# Editing a nanobody against a Bacteroidales retroviral-like aspartic protease

The target is a retroviral-like aspartic protease from Bacteroidales: MEYPIHHTISKVGLPLIVTSDSPKLCFLVDTGATHNLLFSFVYEHLKDSFTAYREKNFVMGIDGEKKETMQIETELSFGGQNSSALFSVIDSDRAVAQIQSETGIQIHGILGIPFLIDNKWILDFSNLKIKSA

The starting nanobody, numbered sequentially rather than by an antibody scheme: QVQLQESGGGLVQAGGSLRLSCAASGTDVSRSFVGWYRQAPGKEREFVATITPGGGTNYADSVKGRFTISRDNAKNTVYLQMNSLKPEDTAVYYCAVNKINFDRPIGGPFYWGQGTQVTVSS

The two are predicted to dock like this:
Amino acid sequence: MEYPIHHTISKVGLPLIVTSDSPKLCFLVDTGATHNLLFSFVYEHLKDSFTAYREKNFVMGIDGEKKETMQIETELSFGGQNSSALFSVIDSDRAVAQIQSETGIQIHGILGIPFLIDNKWILDFSNLKIKSA
Amino acid sequence: QVQLQESGGGLVQAGGSLRLSCAASGTDVSRSFVGWYRQAPGKEREFVATITPGGGTNYADSVKGRFTISRDNAKNTVYLQMNSLKPEDTAVYYCAVNKINFDRPIGGPFYWGQGTQVTVSS
């Protein structure tokens, strides 16, 4: 797979990739993210449409408090190649809102280091492409 | 069919306040990106504030601390509270909706209201 990112780099300064199949989902590829993230508005609209969906709770300890965070696992297609990924569902943040308000580009989630490692993706900023074998 | 109706504009003295309303139909504001934009004569339309489906907010630097975007899901209405108004805030204010888009996440259409005039006198 080779996926050009020069257009989204020029528009918003970020490497964005869109799934090849419907529903078309736009992901920020973020080497600073230790988890794959799906924004809650995406989950709420598409939960019955995911082909490989599961829900599990996990507990995070914060100074004597624990919080549950929803996770899903689903299959995504990039460049015609299917990949399974585990996502934590979170609310979208200010940066996503700013990008949408300025450009109309809707970021639906973030692909983090676990996805990049599992799928052996190469971020080629020299040629402005995302590559895999 | 998405329709947006702005209201609450008018003439106000510098330092005053106004509250703009954007009543929406044909879309659910709690499931949309909704924003306020403004255009002064001879200038390009500029971003003012936005609220995401998840409730996250963002503001232009020129209005931070003075303007607040909010929404009332029961009335399907988005508000812009404008405080400490300055003459440079004078513009036509537009409400815009960008629906959640799973067909063209890059480049989907905005739906615009007709605008409401805000005039701030010195």
């Amino acid at each position: 797979m080779e996926y050009p990112i020069h257009h989204t780099i020029s528009k918003v300064g970020l490497p964005l990739i869109v799934t090849s199949d419907s529903p078309k989902l736009c992901f920020l590829v973020d080497t600073g993210a230790t988890h794959n993230l799906l924004f809650s508005f995406v989950y709420e609209h598409l939960k019955d449409s995911f082909t490989a969906y599961r829900e599990k709770n996990f507990v995070m300890g914060i100074d004597g408090e624990k919080k549950e965070t929803m996770q899903i696992e689903t299959e995504l297609s990039f460049g015609g190649q299917n990949s399974s990924a585990l996502f934590s569902v979170i609310d979208s943040d200010r940066a996503v809102a700013q990008i949408q308000s300025e450009t109309g580009i809707q970021i639906h989630g973030i692909l983090g280091i676990p996805f990049l490692i599992d799928n052996k993706w190469i971020l080629d900023f020299s040629n402005l492409k995302i590559k895999s074998a | 069919q998405v329709q947006l109706q702005e209201s609450g504009g008018g003439l106000v003295q510098a330092g005053g306040s106004l509250r703009l309303s954007c009543a929406a139909s044909g879309t659910d504001v709690s499931r949309s990106f909704v924003g306020w934009y403004r255009q002064a004569p001879g200038k390009e339309r500029e971003f003012v504030a936005t609220i995401t489906p998840g409730g996250g907010t963002n503001y232009a630097d020129s209005v931070k601390g003075r303007f607040t975007i909010s929404r009332d899901n029961a009335k399907n209405t988005v508000y812009l509270q404008m405080n400490s108004l300055k003459p440079e805030d004078t513009a036509v204010y537009y409400c815009a909706v960008n629906k959640i888009n799973f067909d063209r996440p890059i480049g989907g259409p905005f739906y615009w209201g007709q605008g409401t005039q805000v005039t701030v006198s010195s």

All structures and binding outcomes here are computed predictions, not measurements.

## Round 1: K99→E

The nanobody's K99, in CDR3, hydrogen bonds through its backbone to target Q106. Reversing its charge gives a predicted gain, and E99 enters the parent sequence.

Glutamate makes the same backbone bond and adds nothing visible, so the contacts do not explain the improvement.

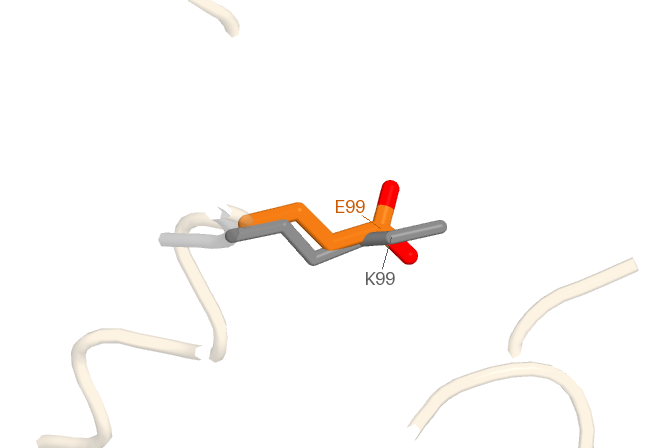
K99→E, with no target residue near enough to draw; close-ups show the old side chain in gray, the new one in orange and target residues in blue. Here and below, any dashes link polar atoms that lie close in one sampled model; the discussion ignores those that don't recur across predictions.

## Round 2: N98→L

N98 in CDR3 hydrogen bonds to target Q100 and Q106. With leucine there, the design is far inferior by the score, and N98 stays.

Leucine rests against Q100, but its side chain cannot hydrogen bond. Nearby packing also shifts, with binder F47 leaving target S101, for example. Placing a nonpolar group beside these glutamines probably leaves their amides less well satisfied.

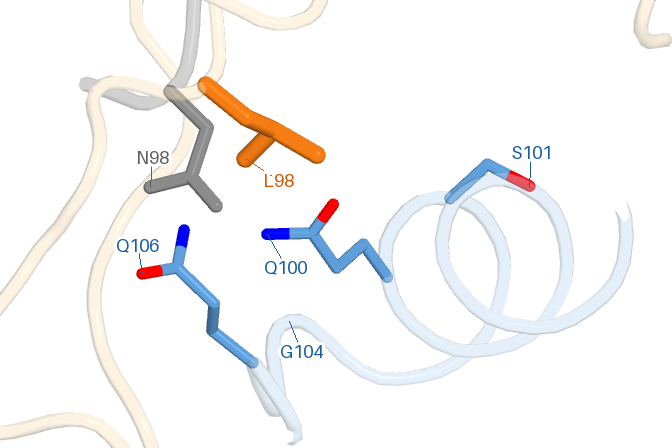
N98→L beside target Q100, S101, G104 and Q106.

## Round 3: R104→D/G108→N

Both positions are in CDR3, where R104 has no lasting target contact and G108 only grazes target G104. The pair is predicted to strengthen binding, and both edits are carried forward.

N108 now lies against target Q106, while D104 remains unengaged. The added packing is a plausible cause, but its effect cannot be separated from that of the charge reversal.

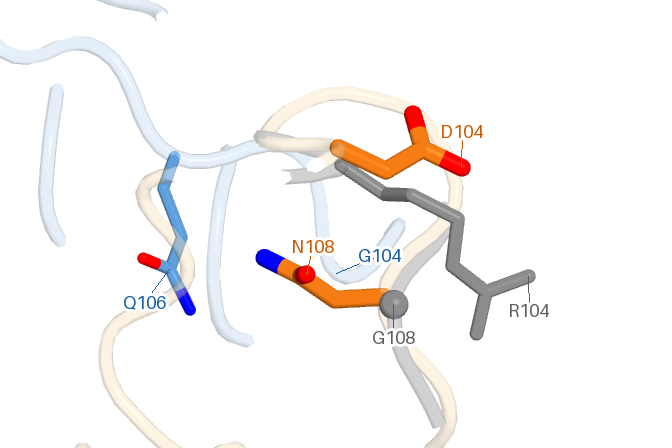
R104→D/G108→N with target G104 and Q106.

## Round 4: I106→M

I106 in CDR3 sits on the target's hydrophobic V18 and I105. Methionine leaves predicted binding about the same, so the parent sequence keeps isoleucine.

The longer side chain retains those partners and reaches target T8 and L16 as well. Its extra contact may be offset by the cost of ordering a more flexible residue.

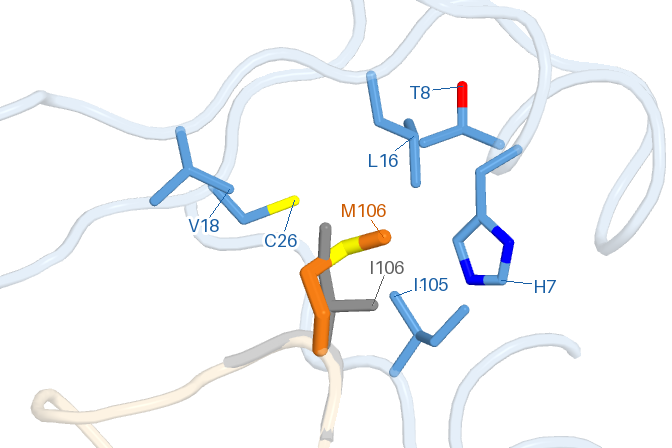
I106→M among target T8, L16, V18 and I105.

## Round 5: R31→K/N98→Y

R31 in CDR1 packs against target H45 and hydrogen bonds to it. Binder N98 bonds to target Q100 and Q106 and also rests on Q100. Together the edits produce a large predicted loss, and neither is kept.

K31 has no stable partner. Y98 packs against both glutamines and bonds to the Q106 backbone, while binder F33 loses touch with Q106. Given round 2, replacing the small amide at 98 is the likelier problem, although this pair does not isolate it.

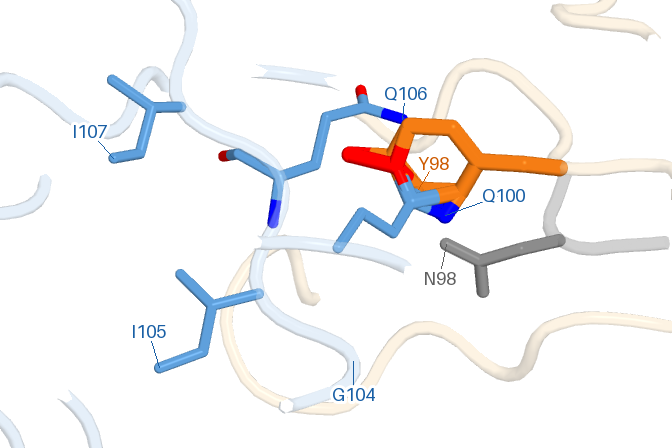
N98→Y with target Q100, G104, I105, Q106 and I107.

## Round 6: R31→I/I100→V

Binder R31 bonds to and lies against target H45, and I100 in CDR3 touches target F41 and H45. The result is essentially level by the score, leaving the parent sequence unchanged.

I31 only brushes H45, and the shorter V100 keeps just F41. Unless the edits offset each other, these particular contacts with H45 seem to contribute little.

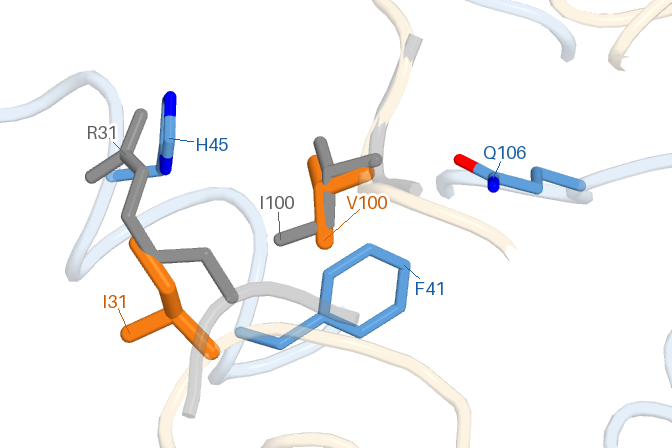
R31→I/I100→V near target F41, H45 and Q106.

## Round 7: N101→Q

N101 in CDR3 uses its backbone to hydrogen bond with target Q106. Lengthening the side chain is expected neither to help nor to hurt, and N101 is retained.

Glutamine preserves the bond, probably because a main-chain interaction is fairly indifferent to an extra methylene in the side chain.

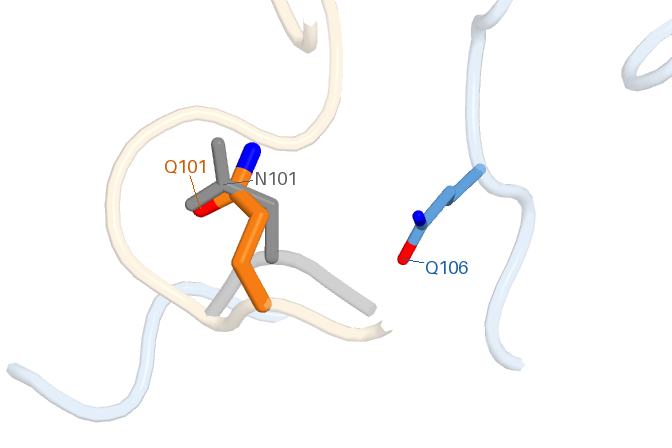
N101→Q next to target Q106.

## Round 8: F33→A

The ring of F33 in CDR1 lies against target F41, Q100 and Q106. Cutting it back to alanine is predicted to weaken binding greatly, so the edit is dropped.

Alanine reaches only Q100. The ring likely fills space between the target's aromatic F41 and its glutamines that a methyl group cannot span.

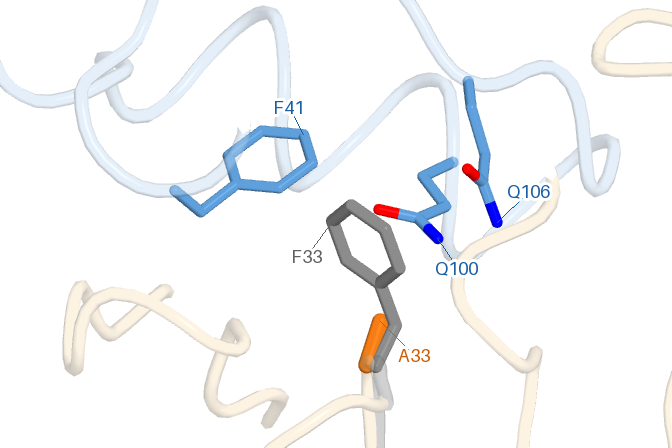
F33→A facing target F41, Q100 and Q106.

## Round 9: E99→D

Binder E99 contacts the target through its backbone bond to Q106. Aspartate, with the same charge and one less methylene, is far inferior by the score. E99 remains.

The backbone bond survives, but binder F33 loses target Q106, and framework residues Y37 and F47 lose target S101, while binder F110 picks up target Q100. The shorter side chain may alter how CDR3 sits and so shift the wider interface. Negative charge alone evidently does not account for round 1.

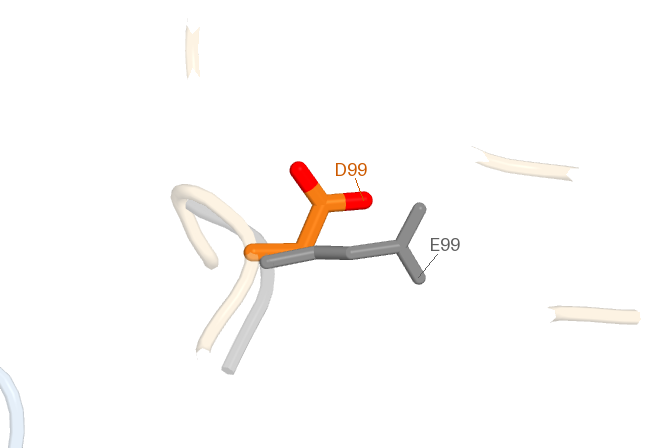
E99→D, with no target residue close enough to be shown.

## Round 10: N58→M

In the parent sequence, N58 of CDR2 leans on target R94. Methionine is expected to help, and it is adopted.

M58 extends along the target helix over R94, A97 and Q98, and binder D61 gains a salt bridge with R94. A long nonpolar side chain plausibly suits the alanine and the aliphatic stems of its neighbors, and the salt bridge may contribute too.

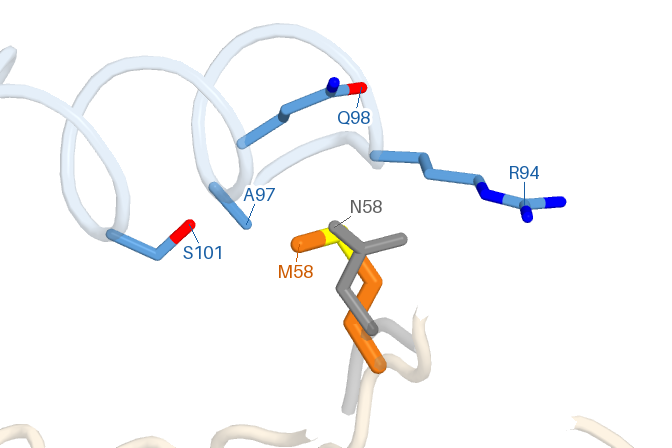
N58→M alongside target R94, A97, Q98 and S101.

## Round 11: N98→L

Leucine is tried on the updated parent sequence, where binder N98 both touches and hydrogen bonds to target Q100. The predicted loss is again large, and the edit is discarded.

L98 contacts target A97, Q100 and S101, but the hydrogen bond is gone. Binder F33 moves from target Q100 toward D93 and V96, and binder Y37 loses target S101. The same outcome in two backgrounds suggests that nonpolar packing is a poor substitute for a compact amide here.

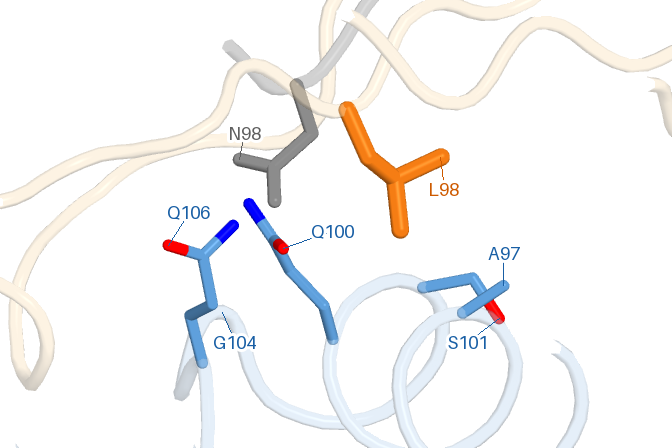
N98→L with target A97, Q100, S101, G104 and Q106.

## Round 12: P105→M

P105 in CDR3 nestles among target V18, K24, C26, Q106 and H108, and shares a backbone-to-backbone hydrogen bond with Q106. Methionine is expected to hurt severely, so proline stays.

The variant cannot be placed reliably on the target, leaving no new contacts to interpret. Proline probably both fits this site and restrains the loop in a shape that presents its backbone to Q106.

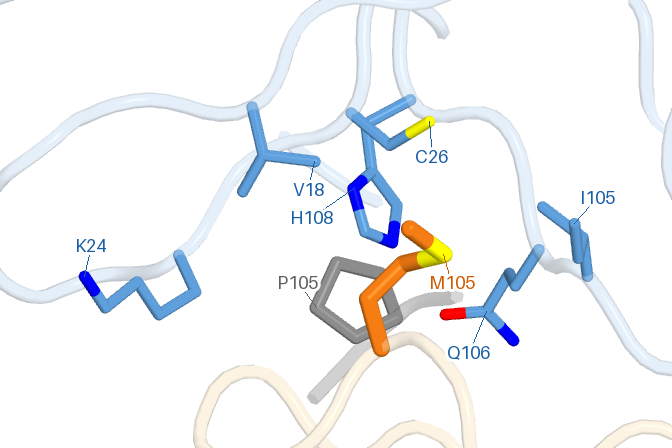
P105→M with target V18, K24, C26, I105, Q106 and H108.

## Round 13: I100→F/F102→L

Binder I100 touches target F41 and H45. Its CDR3 neighbor F102 sits among target P23, L25, V42, H45, L46 and H108, with its backbone bonded to that of target K24. The double edit is predicted to weaken binding and is not kept.

F100 adds V42 and H108, but L102 retains only P23, L46 and the backbone bond. A ring at 100 apparently cannot make up for a less filled pocket at 102, though either edit could be responsible.

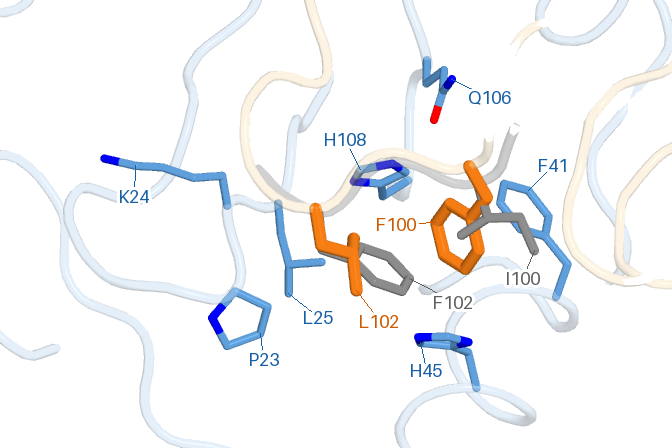
I100→F/F102→L amid target P23, K24, L25, F41, H45 and H108.

## Round 14: F110→Y

F110 in CDR3 covers target E102, T103 and G104. Adding a hydroxyl makes the design inferior by the score, and the parent sequence keeps phenylalanine.

Tyrosine instead lies against target Q100 and S101 and hydrogen bonds to the S101 backbone. That bond may not repay the cost of desolvating the hydroxyl and repositioning the ring.

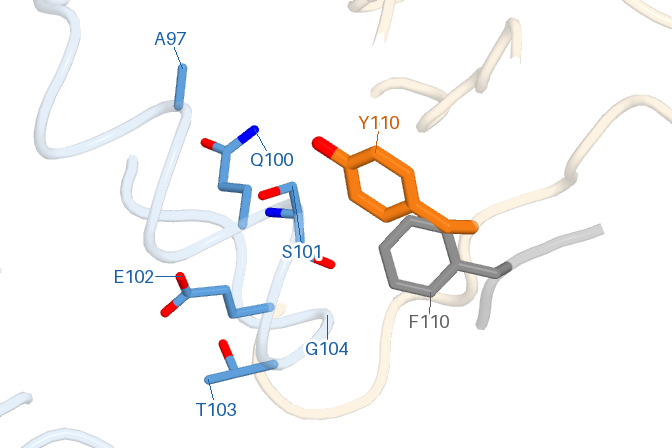
F110→Y near target Q100, S101, E102, T103 and G104.

## Round 15: R31→I/G107→K

Binder R31 now simply rests against target H45, and G107 in CDR3 has no persistent contact. This pair brings a predicted gain, and both edits are kept.

I31 hardly reaches H45, while the K107 backbone hydrogen bonds to that of target G104. Binder F33 gains target D93, V96 and A97, as framework Y37 and F47 release target S101. Replacing flexible glycine may steady the loop for backbone pairing. The level result with R31→I in round 6 fits that reading, but neither edit is tested alone.

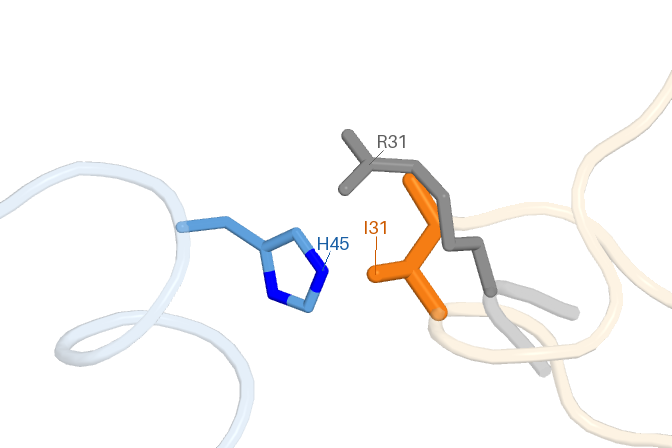
R31→I beside target H45.

## The best design

The best design carries R31→I/N58→M/K99→E/R104→D/G107→K/G108→N. It is far superior to the start by the score, and its interface is predicted with confidence.

Its sequence: QVQLQESGGGLVQAGGSLRLSCAASGTDVSISFVGWYRQAPGKEREFVATITPGGGTMYADSVKGRFTISRDNAKNTVYLQMNSLKPEDTAVYYCAVNEINFDDPIKNPFYWGQGTQVTVSS

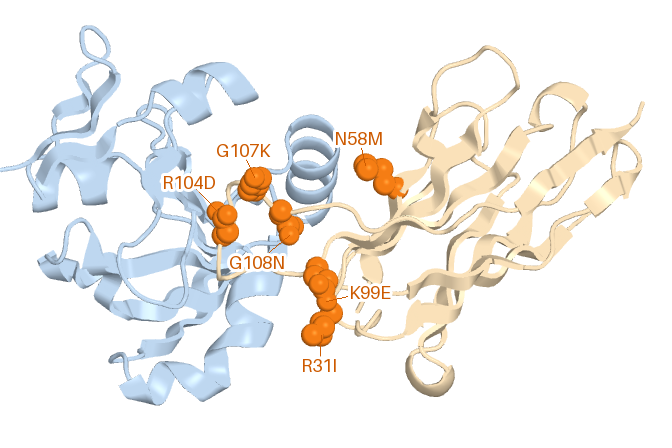
The whole final complex, with the target in pale blue, the binder in pale orange and side chains that differ from the start as orange spheres.

## What this target wants from a binder

The predictions favor rings at the main packing sites. Binder F33 spans target F41 and the helix from D93 to Q100, and binder P105 fits against target V18, K24, C26 and H108. Binder F102, tested only in a pair, fills the pocket around target L25, V42 and L46. At binder position 58, methionine is preferred to asparagine beside target R94.

They also favor a CDR3 that offers its backbone to target K24, G104, Q106 and H108. Within this loop, position 98 does best with asparagine next to target Q100, although in the final model the hydrogen bond to Q100 comes from binder N108. Position 99 prefers glutamate to both lysine and aspartate. Replacing the glycines at 107 and 108 with lysine and asparagine accompanies gains, each time with a second edit. Binder positions 31, 100, 101 and 106 appear to tolerate some change.

The edits to avoid, by these predictions, are removing the ring at 33, replacing P105 with methionine, putting leucine or probably tyrosine at 98, shortening E99, moving the aromatic ring from 102 to 100, and adding a hydroxyl at 110. A longer list of contacts does not by itself mean stronger predicted binding.